# Shaping a nanobody against zeaxanthin glucosyl transferase

The target is zeaxanthin glucosyl transferase from Cyanophyceae, possibly a single domain of it. The site combines strand segments, their connecting loop and neighbouring helices.

Target sequence: MYESVNAAHSRYANLVITHAGMNTVMESLSQAVPMVAIPIAIDQPGIAARIAWTGVGKVVPLSRLGTPMLREAIIEVLTQESYQANAARSQQALQEAGGVSRAVDIIEQAISIGD

Starting nanobody: QVQLQESGGGLVQAGDSLRLSCAASGRTSSIHSMGWFRQAPGKEREFVAASLIVELYADSVKGRFTISRNNAKNTVYLQMNSLKPEDTAVYYCVATAGEIIRLSRRASWYNYWGQGTQVTVSS

Predicted complex (target, then binder):
Amino acid sequence: MYESVNAAHSRYANLVITHAGMNTVMESLSQAVPMVAIPIAIDQPGIAARIAWTGVGKVVPLSRLGTPMLREAIIEVLTQESYQANAARSQQALQEAGGVSRAVDIIEQAISIGD
Amino acid sequence: QVQLQESGGGLVQAGDSLRLSCAASGRTSSIHSMGWFRQAPGKEREFVAASLIVELYADSVKGRFTISRNNAKNTVYLQMNSLKPEDTAVYYCVATAGEIIRLSRRASWYNYWGQGTQVTVSS
């Protein structure tokens, strides 16, 4: 797959690069911003898998991390409009759930109660 | 805490070139993206260019302006070729730093702003 020469010139491009921590992911989605995720430890691989599955970002495994791989992922997220569209859909879902603070509270309460 | 200092502005004729520089000082190891915004009299600040691993440009400057960095000097540059009167503005160097790595056209995403350097392009 080869993108056009204009890939780095997208007019509306915004992105976050993250290790897939929950708070950063939820904050980015609250602003309809897609991401490149580099999961490192603990629950981050699971959060990163959700990012890829929902299409709000590209995952770069730590074992394959290098400048060429990261550049390619950034260009893909900035130029393929599906990432922005999916981030906007996630933003709407967060708003319907009561916002980032509410969504984080629900998750934290469930963790505290669940045991 | 990061300080940004622009230089290289001035008065030029349409068609001329200028190169802006911006040196960062302070806690520069936490800097990620650097870039340029500009503000013409009576207008809102507008995005010009930004650099992280890739470079973003506003459509109005694409092909004429080139952003580059010297990480050893913590300095970002804006090479401005084929200048037009509508490029007249105060040019601000911007940077973002901290835990979240961002690349954005949104002014609110940049923590640090220089004082600006005036570029005036006469016809």

All structures and binding effects here are computed, not measured. Numbering runs sequentially along each chain rather than following an antibody scheme. Each candidate is compared with the parent, the best design so far, and all swaps are in the nanobody.

## Candidate 1

Problem: What follows from swapping I to E at position 53 and V to W at 54 (CDR2), with I to H at 100 and R to I at 106 (CDR3)?

Solution: Predicted affinity decreases sharply. The parent's I53 and V54 cover the target's L70, R71, I74 and I75, whereas this candidate cannot be placed reliably. Charge and bulk may disrupt that largely hydrophobic patch, but no swap is isolated.

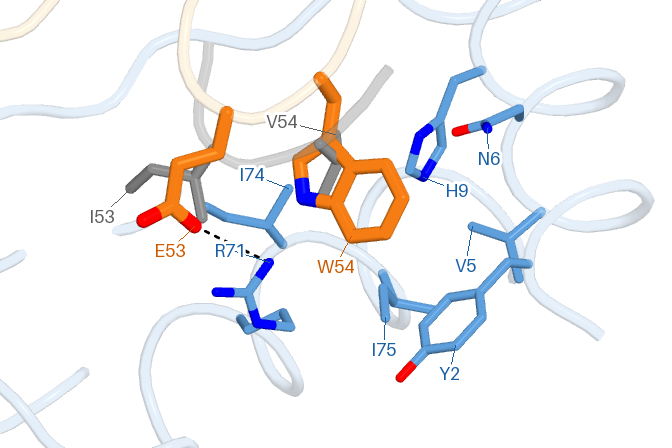
V to W at 54 and I to E at 53 (old side chains gray, new orange), with target residues including R71, I74 and I75 in blue. Here and below, any dashes link polar atoms that lie close in one sampled model; only those that persist from model to model count as bonds in the text.

## Candidate 2

Problem: How do I to K at position 101 and S to T at 104, both in CDR3, fare?

Solution: The pair is predicted to improve binding and is carried forward. K101 loses isoleucine's packing on the target's I17 but keeps their backbone hydrogen bond. T104 still hydrogen-bonds to the target's N14 and now also packs against it, plausibly through its extra methyl. Either swap could be responsible.

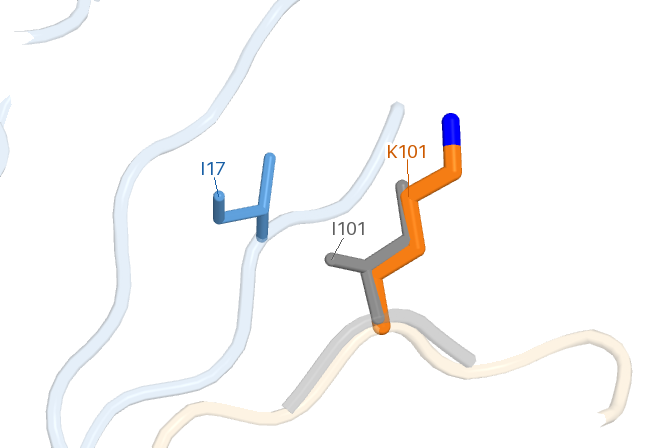
I to K at 101, with target I17.

## Candidate 3

Problem: What about L to F at position 52, L to V at 56, I to L at 100 and R to H at 106?

Solution: Predicted affinity decreases, so the parent stays. Its L56 rests on the target's L78, and its I100 on V16 and T24. The candidate's placement is too uncertain to show which swap matters.

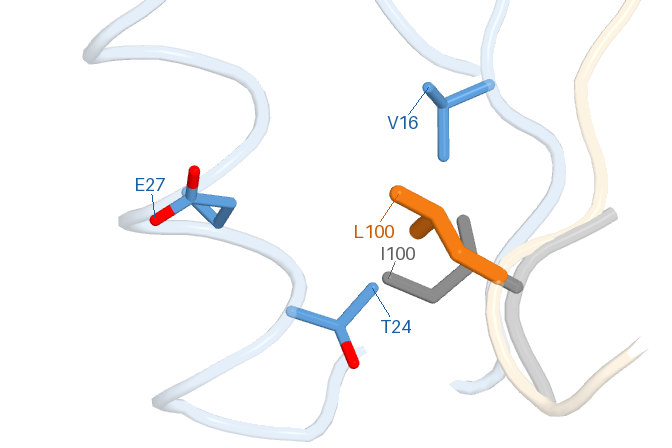
I to L at 100, with target V16, T24 and E27.

## Candidate 4

Problem: What does E to Y at position 55 do in CDR2?

Solution: Predicted affinity holds about level, and glutamate stays. Tyrosine gives up a salt bridge to the target's R71 but packs on S4 and bonds to V5 through the backbone, apparently an even trade.

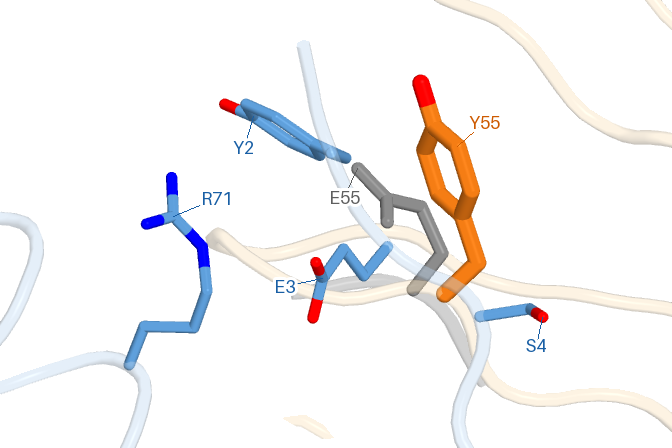
E to Y at 55, with target S4 and R71.

## Candidate 5

Problem: Next door, how does L to M at position 56 compare?

Solution: Binding is predicted to be essentially unchanged, and leucine remains. Both hydrophobic side chains lie against the target's L78, suggesting that either shape serves.

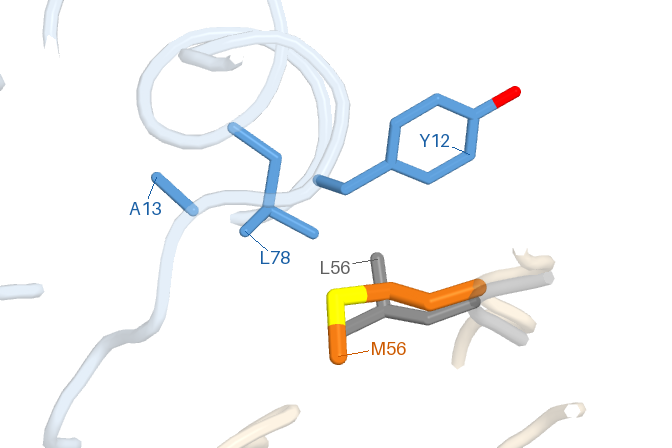
L to M at 56, with target Y12, A13 and L78.

## Candidate 6

Problem: What comes of K to L at position 101 with T to Y at 104?

Solution: The swaps are predicted to impair binding severely and are dropped. The parent's hydrogen bonds to target I17 and N14 give way to an uncertain pose. Since position 101 previously accommodated isoleucine, bulky tyrosine is the likelier cause, though it is not tested alone.

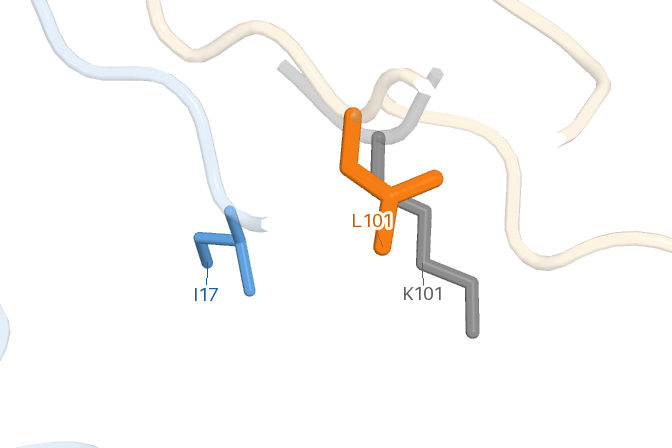
K to L at 101, with target I17.

## Candidate 7

Problem: What is the effect of R to Q at position 106 in CDR3?

Solution: Predicted affinity hardly moves, so arginine stays. Its hydrogen bond to the backbone of target Q31 disappears, and glutamine only grazes N14. That bond seems dispensable.

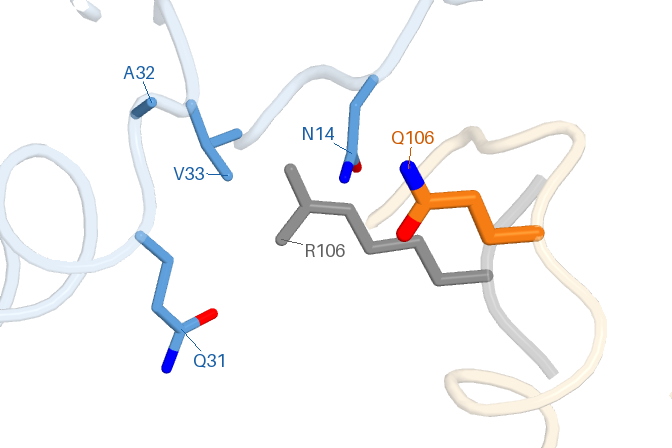
R to Q at 106, with target N14, Q31 and V33.

## Candidate 8

Problem: How does R to T at position 105 in CDR3 fare?

Solution: Predicted affinity increases, making this the parent. Arginine's backbone bond to target N14 is replaced by hydrogen bonds to the backbone of R11 and A13. A short hydroxyl-bearing side chain probably fits closely against this loop, outweighing the contacts lost by the nanobody's R106 and W109.

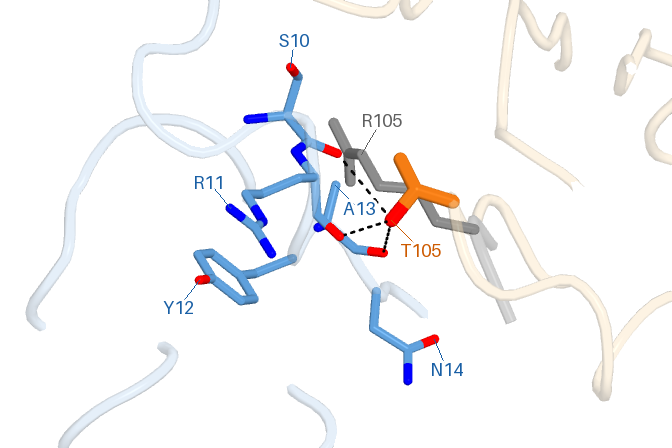
R to T at 105, with the target's S10 to N14.

## Candidate 9

Problem: What happens with I to D at position 53 in CDR2?

Solution: The swap is predicted to impair binding and is discarded. Aspartate keeps the backbone bond to target R71 and touches I74, but loses packing on L70 and R71. Despite the nearby positive charge, this spot appears to prefer hydrophobic coverage.

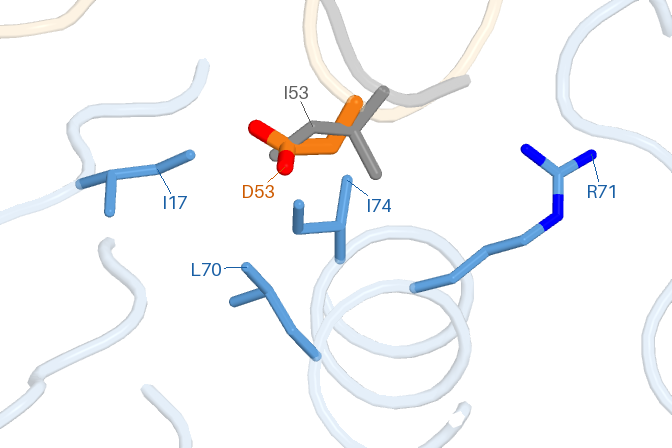
I to D at 53, with target L70, R71 and I74.

## Candidate 10

Problem: What do L to Y at position 103 and R to D at 106 do together?

Solution: Predicted affinity decreases steeply, and neither is kept. Y103 retains the backbone bond to target L15 and reaches I74 and L78, while D106 has no lasting contact. The nanobody's I53 and T105 each lose an interaction, hinting at a shifted fit.

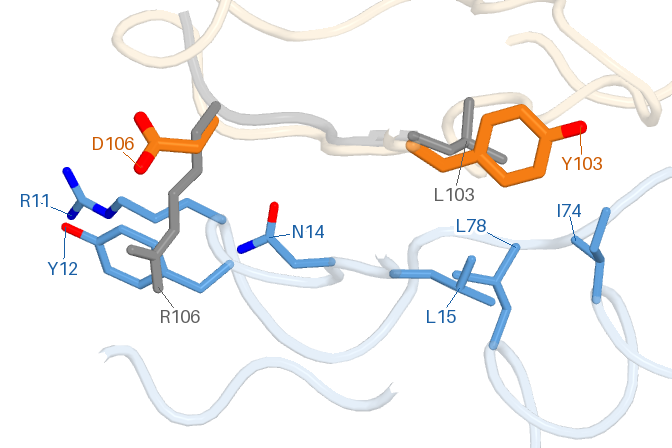
L to Y at 103 and R to D at 106, with target N14, L15, I74 and L78.

## Candidate 11

Problem: How does L to F at position 103 perform alone?

Solution: Predicted affinity decreases, so leucine stays. Phenylalanine preserves the backbone bond and adds packing on target L15 and L78, but the nanobody's T104 stops packing on N14. The ring may displace CDR3; extra contacts need not mean a better fit.

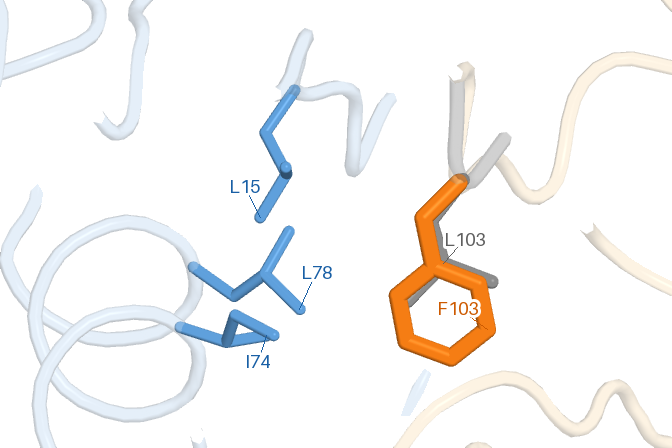
L to F at 103, with target L15, I74 and L78.

## Candidate 12

Problem: What results from W to Y at position 109 in CDR3?

Solution: This swap is predicted to improve binding and joins the parent. Tryptophan packs against target Q31, whereas tyrosine hydrogen-bonds to it, and the nanobody's R102 gains packing on V16. A smaller ring with a hydroxyl may suit this polar neighbour.

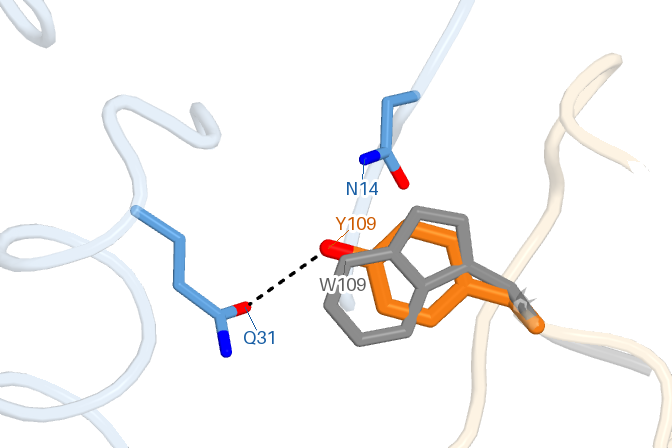
W to Y at 109, with target N14 and Q31.

## Candidate 13

Problem: What about L to I at position 103 with T to R at 105?

Solution: Predicted affinity decreases greatly, and the parent stands. I103 keeps the backbone bond to target L15. R105 bonds to the backbone of S10 but loses threonine's side-chain bonds to R11 and A13. Reversing candidate 8 probably contributes, though isoleucine's branching may also matter.

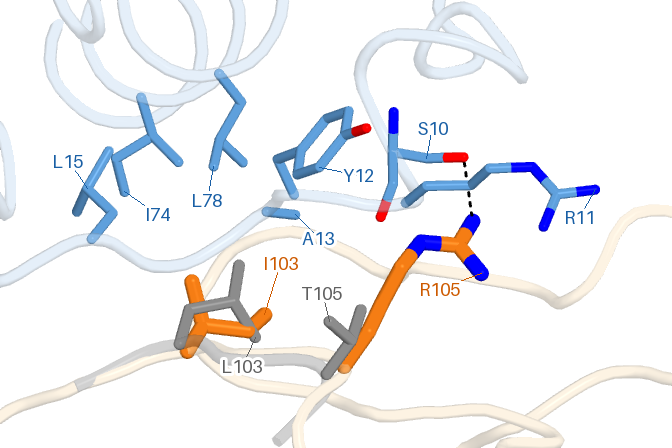
T to R at 105 and L to I at 103, with target S10, R11, A13 and L15.

## Candidate 14

Problem: What follows from H to N at position 32 (CDR1), Y to Q at 57 and D to F at 59 (CDR2), and R to F at 106 (CDR3)?

Solution: Predicted affinity increases, and all four are adopted. Y57 packs on target N6, whereas Q57 pairs with the backbone of A8 and S10 and hydrogen-bonds to H9. F106 covers Y12, A13 and N14, where arginine only brushes N14. Position 59 stays peripheral and 32 makes no stable contact. Strand pairing and aromatic packing are plausible contributors, but cannot be separated.

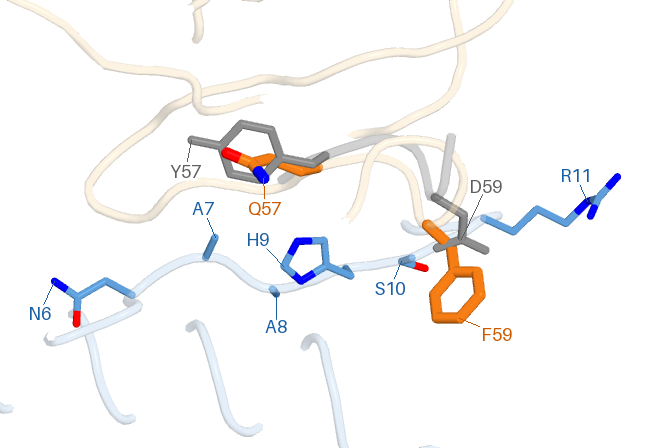
Y to Q at 57 and D to F at 59, with the target's N6 to R11.

## Candidate 15

Problem: How does T to D at position 105 compare?

Solution: It is predicted to impair binding drastically, so threonine stays. T105 nestles against target Y12 and A13, while the aspartate version has no dependable pose. A carboxylate cannot donate threonine's hydrogen bond and may repel backbone oxygens.

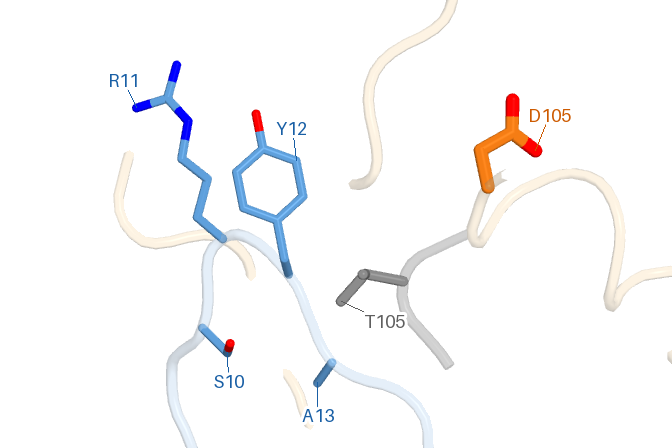
T to D at 105, overlaid on the parent's pose, with target R11, Y12 and A13.

## Candidate 16

Problem: What comes of R to W at position 102, L to A at 103, T to V at 104 and Y to F at 109?

Solution: Predicted affinity decreases heavily, and the set is dropped. The parent's R102 and T104 both hydrogen-bond to target N14. Removing those polar groups may explain why no clear binding arrangement emerges, but the blame cannot be assigned.

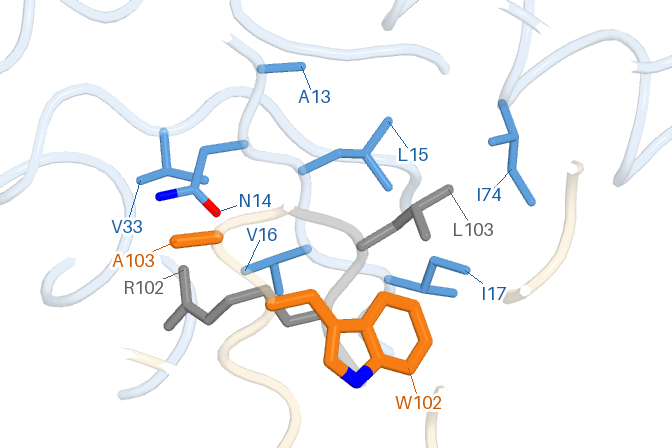
R to W at 102 and L to A at 103, overlaid on the parent's pose, with the target's A13 to I17.

## The resulting design

Candidate 14, which inherits the swaps of candidates 2, 8 and 12, is best overall. Its modelled interface is confident, and it is predicted to bind far better than the start.

Final nanobody: QVQLQESGGGLVQAGDSLRLSCAASGRTSSINSMGWFRQAPGKEREFVAASLIVELQAFSVKGRFTISRNNAKNTVYLQMNSLKPEDTAVYYCVATAGEIKRLTTFASYYNYWGQGTQVTVSS

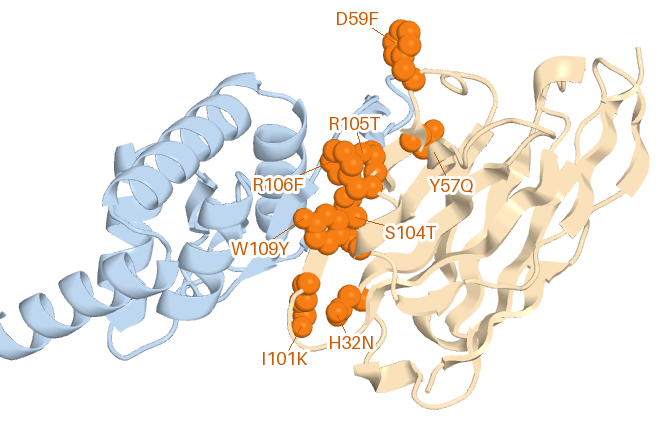
The final complex, with the target pale blue, the nanobody pale orange and changed side chains as orange spheres.

## What this target wants

The predictions favor backbone pairing from both loops: the nanobody's K101, L103 and T105 with the target's I17, L15 and A13, and its E55 and Q57 with A8 and S10.

Around that pairing, they favor hydrophobic side chains at nanobody positions 53 and 54 against the target's helix, leucine at 103, threonine at 105 and tyrosine at 109. With less direct evidence, they support hydrogen-bonding side chains at 102 and 104 for target N14, and phenylalanine at 106 over the loop. Positions 55, 56 and 106 tolerate some variation.

They disfavor aspartate at 53 or 105, arginine at 105 and aromatic bulk at 103.